# Recognition of MraZ by a helical minibinder

The target was MraZ, a bacterial transcriptional regulator from Eubacteriales. The sequence used may represent a single domain.

Target sequence: MYGEFEHTIDSKGRMNFPAKLREELGEHFYISKTIGESCLTVHTEQSWNDLRESLRGKPTKVRLPLERFLFGGACEAEPDKQGRIAIAPALRAYAGLTSEVVVVGMDDHAEIWDKAAYIAYTESVSAEDIAALAEEIGI

Starting 66-residue binder: SELAMLREIYRRAMRYYAQLVRRLKRLLRNGGDDSAEEIERLIAKIERVRAVIHQLRRLIKELEAQ

Modelled complex:
Amino acid sequence: MYGEFEHTIDSKGRMNFPAKLREELGEHFYISKTIGESCLTVHTEQSWNDLRESLRGKPTKVRLPLERFLFGGACEAEPDKQGRIAIAPALRAYAGLTSEVVVVGMDDHAEIWDKAAYIAYTESVSAEDIAALAEEIGI
Amino acid sequence: SELAMLREIYRRAMRYYAQLVRRLKRLLRNGGDDSAEEIERLIAKIERVRAVIHQLRRLIKELEAQ
């Protein structure tokens, strides 16, 4: 999944989700918190089920906190006929989502960011950081 | 052009990111006791690469809007 899309969330927590990403995500996809980031992760059904299965093999002391964090506020997203999805209030609060959001494709998943938070996050990356990555990948 | 260069870096960075994620998944599935440091270094690298990818995407979008 690729691309960056700006959208707005209405007062009921609904937004149009990018059609290009919906085609890759399928009819059923899931939204959860992101470990270590103030954004939301949008999972395909298969990647969501794989994540759930991977946690079932962990000891209870590791599994339960992760399940509460990832699944306790997660929601299944089924876009309506107009391509809109509802984002649960707990997820919006976690990510600090205001009315303006950015949806980005990250190969095997998508992310939903508050627009201001996304800009601040990207602005922390220097030209030297970009150059170092380019050198590392052989450009 | 600057835009063409950024797009090429972005495209390759996305492939590299995908490779790193697949490597991490393999290590988590099959790694032994000695893989903990490699996992930590790999996670840190993935996070750095993600941040650069996001900034590249934003820079490309800004240049496309000019």

The site on MraZ combined nonpolar surfaces, around V104 and M106 and from I130 to I139, with acidic residues including E4, E37, D107, D108, E111 and E136. The binder lay against it with two helices.

All structures and binding effects here were computed from modelled interfaces rather than measured. Each variant was made from, and compared with, the best design so far, called the reference.

## 1. Y16R

Y16R: a worse predicted binder. In helix 1, the binder's Y16 had rested against target L133, E136 and I137 and hydrogen-bonded to E136. The variant could not be placed reliably. Although arginine complements glutamate in charge, it was probably a poor substitute for a ring on this largely nonpolar patch.

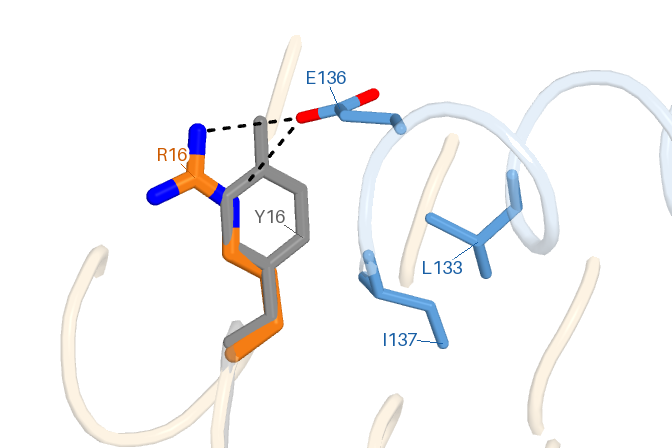
Y16R beside target L133, E136 and I137, with the old side chain gray, the new one orange and target residues blue. Only one of the repeated predictions is pictured each time, with dashes for its possible hydrogen bonds; the text goes by what most predictions agree on, which may be fewer bonds.

## 2. Y16M and Y17N

After Y16M and Y17N, the binder was predicted to bind far more loosely. The tyrosines had covered separate target patches, Y16 around L133 and Y17 at M106. No dependable binding geometry emerged, so losing both rings is a plausible but unconfirmed cause.

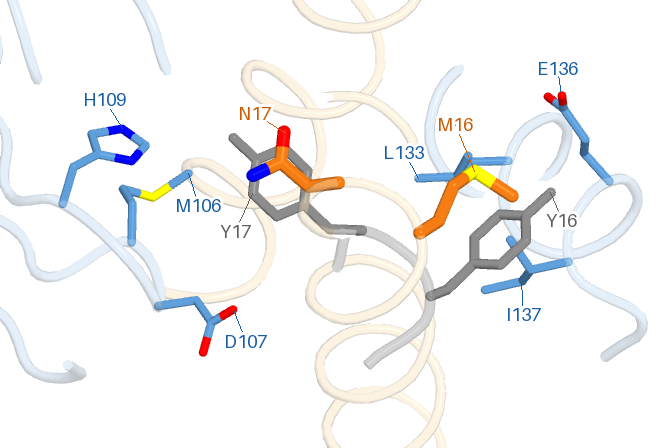
Y16M and Y17N with target M106, D107, H109, L133, E136 and I137.

## 3. Y16F and R50F

The Y16F and R50F mutations seemed to hurt predicted binding severely, and the arrangement of the complex became uncertain. In helix 2, the binder's R50 had formed salt bridges with target E37 and E111. Phenylalanine could supply neither these nor the hydrogen bond from position 16 to target E136.

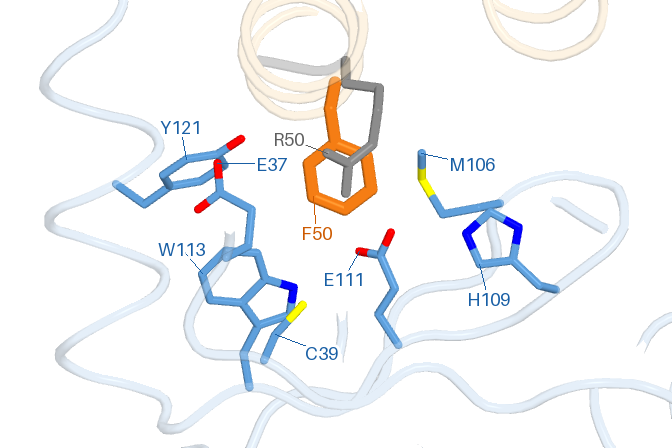
R50F among target residues including E37, M106 and E111.

## 4. M14I and Y17D

M14I with Y17D: a much worse predicted binder, with no trustworthy placement. The binder's M14 had contacted target Y2, M106 and D107, while Y17 also lay against M106. Aspartate may have been repelled by target D107 and D108, though its effect was not separated from that of the branched isoleucine.

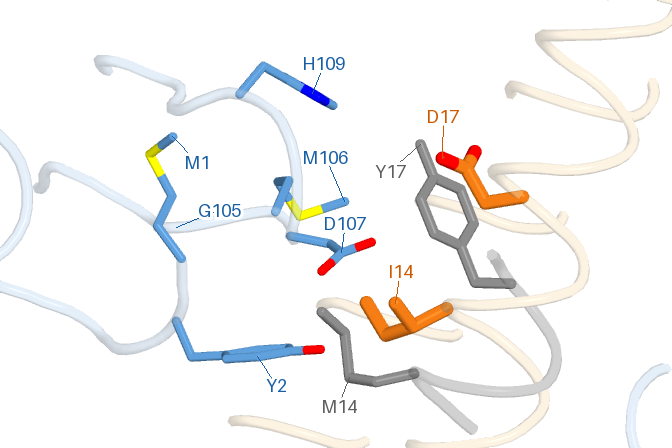
M14I and Y17D near target Y2, M106, D107 and H109.

## 5. R12M and M14L

After R12M and M14L, weaker binding was expected. On helix 1, M12 preserved the contact with target I139, while L14 reached Y2 and M106 but no longer D107. Losses elsewhere, including the salt bridge from binder K25 to target D108, may have outweighed gains such as a hydrogen bond from binder Y10 to the target's G3 backbone.

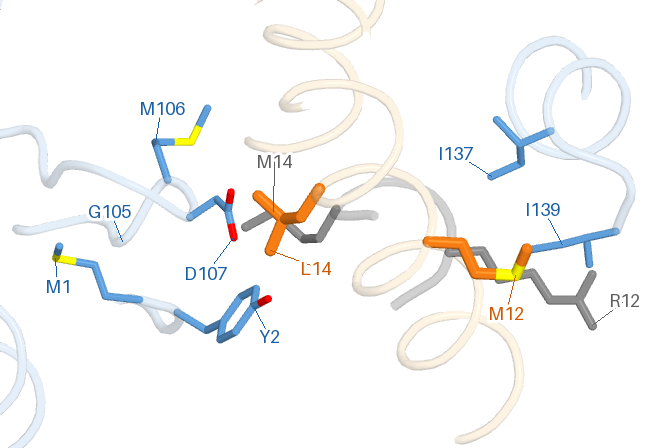
R12M and M14L with target Y2, M106, D107 and I139.

## 6. Y16F and K45H

The Y16F and K45H mutations seemed to do little to predicted binding and were not retained. F16 kept the packing against target L133, E136 and I137 but lost the hydrogen bond. On helix 2, H45 replaced lysine's salt bridge to E136 with a hydrogen bond. The ring at position 16 thus appeared more important than its hydroxyl, which points to R50F as the likelier problem in variant 3.

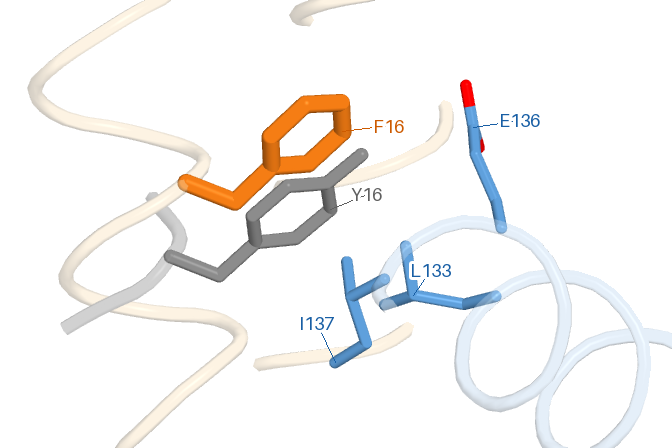
Y16F beside target L133, E136 and I137.

## 7. A13T and I53V

A13T with I53V: a weaker binder by prediction. Binder position 13 still only grazed target L133 and I137, and the smaller V53 still met M106. The cost may have been indirect, since binder I9 lost target A134 and binder M14 lost target Y2 and D107.

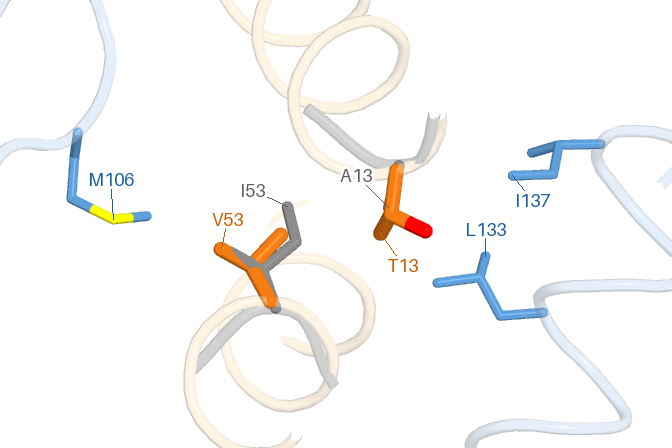
A13T and I53V with target M106, L133 and I137.

## 8. Q55K

After Q55K, the binder was predicted to bind more tightly, and it replaced the starting design as the reference. On helix 2, lysine kept glutamine's contacts with target T122 and V125 and added a hydrogen bond to the T122 backbone. Its long chain probably let the amino group reach the carbonyl without sacrificing packing.

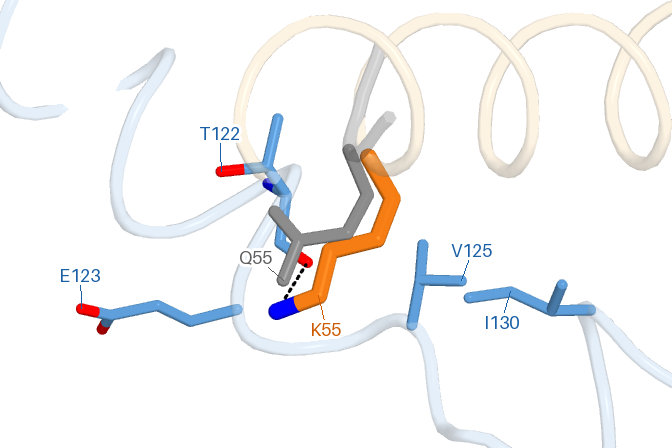
Q55K beside target T122, E123, V125 and I130.

## 9. Y10A and K55Q

The Y10A and K55Q mutations seemed to hurt predicted binding greatly. Restoring glutamine removed the hydrogen bond to target T122. On helix 1, Y10 had only brushed target Y2, and alanine made no lasting contact. The size of the decline suggested a role for Y10 that its marginal contact did not explain.

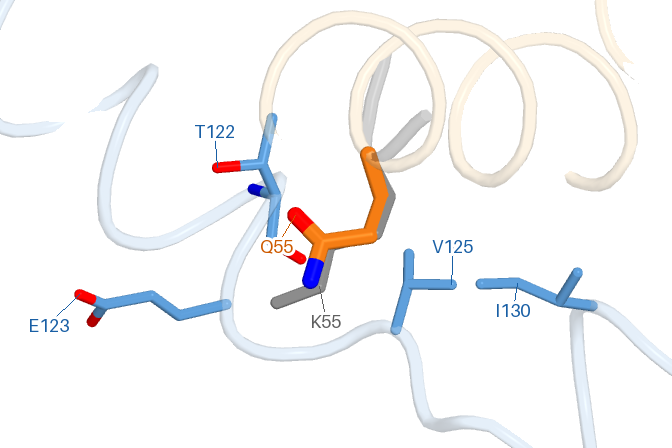
K55Q beside target T122, E123, V125 and I130.

## 10. M14I and L27W

M14I with L27W: a poorer predicted binder. I14 kept methionine's target partners, and W27, like the leucine before it, scarcely reached target K58. These local contacts offered no explanation, although salt bridges were lost from binder K25 to target D108 and from binder R58 to target E4.

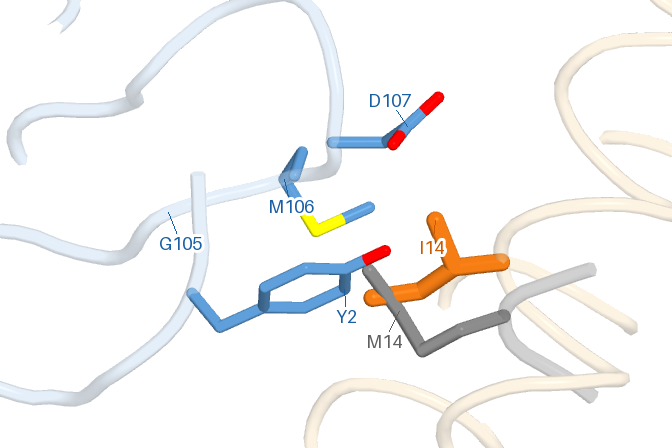
M14I with target Y2, G105, M106 and D107.

## 11. Y17R and A18R

After Y17R and A18R, tighter binding was expected, and both joined K55 in the reference. R17 exchanged tyrosine's packing against target M106 and H109 for a salt bridge with D108. R18 paired with target D107, which alanine had hardly reached. Matching this acidic loop with positive charge apparently outweighed the losses, including binder K25's bridge to D108, though neither mutation was tested alone.

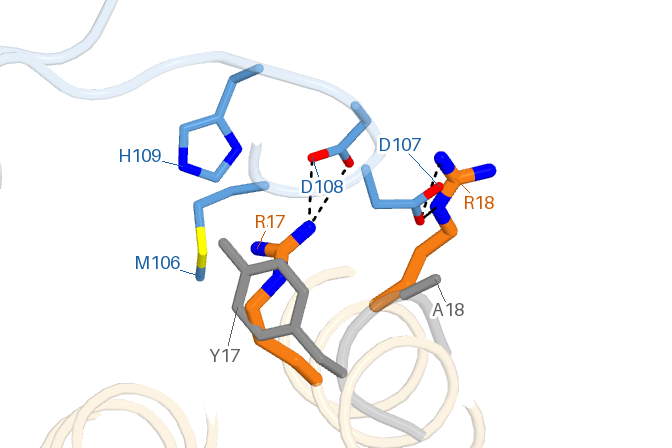
Y17R and A18R with target M106, D107, D108 and H109.

## 12. I9E and R17H

The I9E and R17H mutations seemed to weaken predicted binding. On helix 1, E9 kept the contact with target I139 and added packing and a backbone hydrogen bond at A134. Histidine, shorter than arginine and mostly uncharged, lost the bridge to target D108. That loss, along with the broken bridge from binder R50 to target E37, may have dominated.

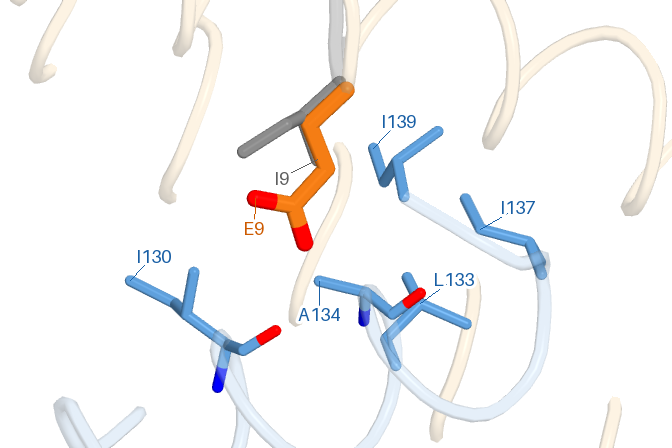
I9E near target A134, I137 and I139.

## 13. R17T and L59P

R17T with L59P: a far worse predicted binder. Threonine gave up the salt bridge to target D108. Binder L59 had only skimmed target I130, so little direct contact was at stake there, but proline lacks a backbone amide hydrogen and may have disturbed helix 2.

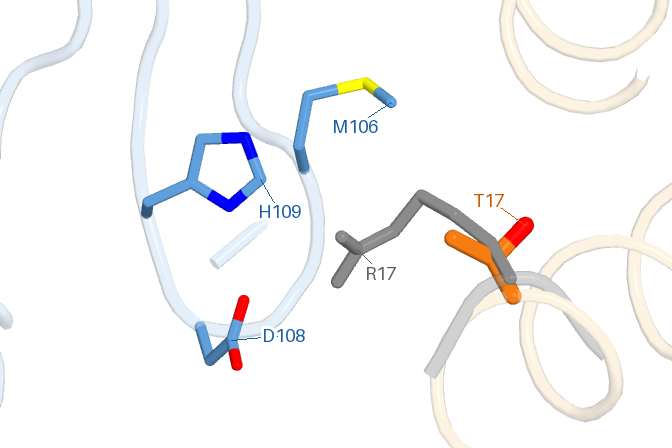
R17T beside target M106, D108 and H109.

## 14. V49P and K55N

After V49P and K55N, the binder was predicted to hold much more loosely and could not be positioned with confidence. V49 had lain against target L133, and K55 had bonded to the target's T122 backbone. Proline probably distorted helix 2, while asparagine may have been too short to replace lysine.

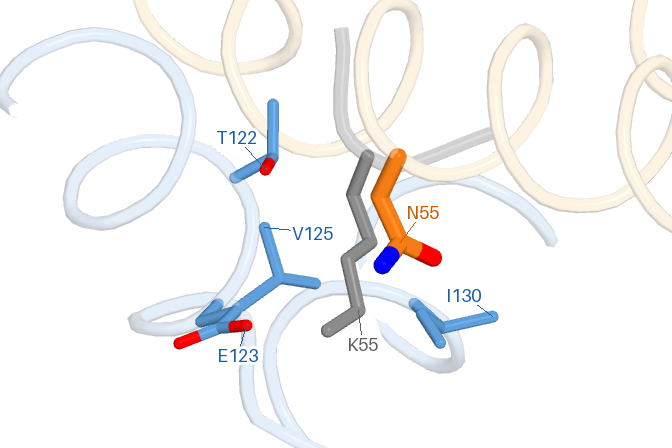
K55N with target T122, E123, V125 and I130.

## 15. Y16N and R50K

The Y16N and R50K mutations seemed to hurt modelled binding. K50 preserved the salt bridges to target E37 and E111, whereas N16 retained only target I137, losing L133 and E136. The missing ring was therefore the likelier cause, though the pair was not separated.

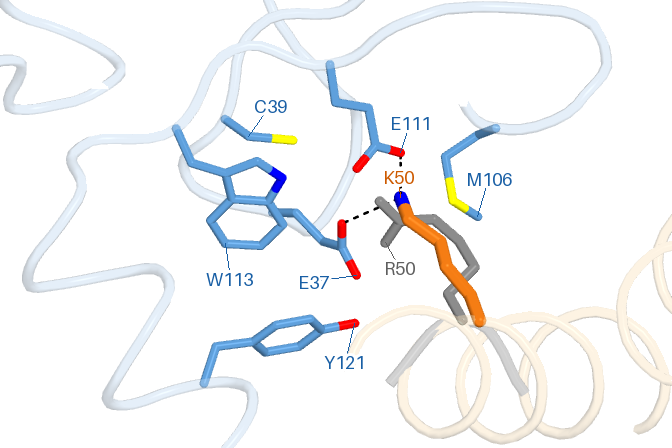
R50K among target residues including E37, M106 and E111.

## 16. I9L and L28H

I9L with L28H: no appreciable change in predicted binding, so the reference stood. L9 kept target I139 and added A134, while H28 lost the hydrogen bond that leucine's backbone had made to target K58. The effects may have cancelled, or both may have been small.

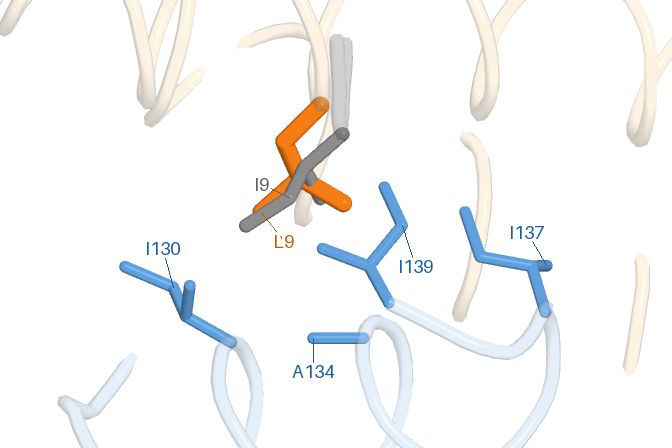
I9L beside target I130, A134, I137 and I139.

## 17. E8L and E47M

After E8L and E47M, the binder was predicted to bind more tightly and became the reference. Both glutamates had made only glancing contact. L8 now settled against target I139, and M47, on helix 2, against target G36 and E37. Added packing and less negative charge near an acidic surface could both have helped, but each mutation's share remained unknown.

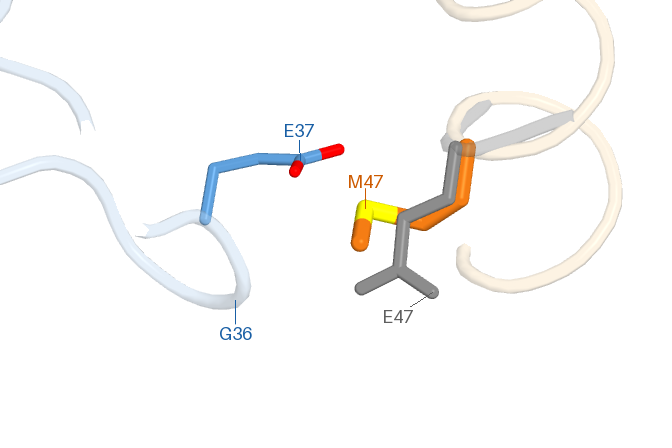
E47M beside target G36 and E37.

## The resulting design

The best design was variant 17, which carried E8L, Y17R, A18R, E47M and Q55K. It had a confidently modelled interface and was predicted to bind far better than the starting design.

Final sequence: SELAMLRLIYRRAMRYRRQLVRRLKRLLRNGGDDSAEEIERLIAKIMRVRAVIHKLRRLIKELEAQ

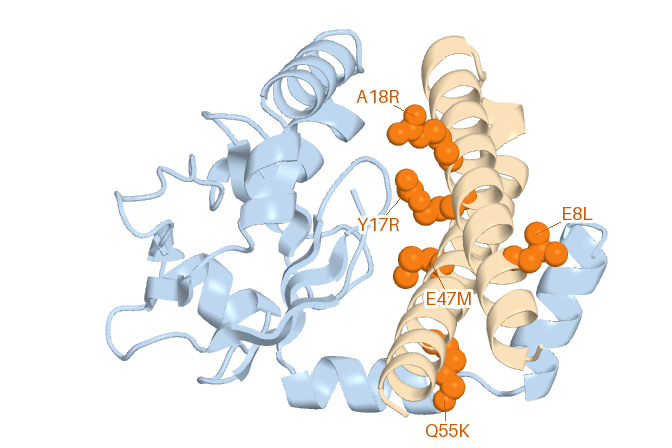
The whole final complex, with the target pale blue, the binder pale orange and side chains that differ from the start as orange spheres.

## What MraZ asks of a binder

The predictions favored nonpolar packing bordered by positive charge. On helix 1, this meant an aromatic ring at position 16 against target L133 and I137, and methionine at 14 against target Y2 and M106, although M14 was only replaced alongside other mutations. Y10 also appeared worth keeping. On helix 2, V49, V52, I53, H54 and L56 formed the packing face, though V52, H54 and L56 were never varied.

Around this core, the predictions favored arginines at binder positions 17 and 18 for target D108 and D107, a positive side chain at 50 for target E37 and E111, and lysine at 55 for the target's T122 backbone. Nonpolar residues at binder positions 8 and 47 were jointly preferred to glutamates. The changes to avoid, inferred mostly from paired mutations, were removing the ring at 16, placing a short or acidic residue at 17, neutralizing position 50 and introducing proline into helix 2.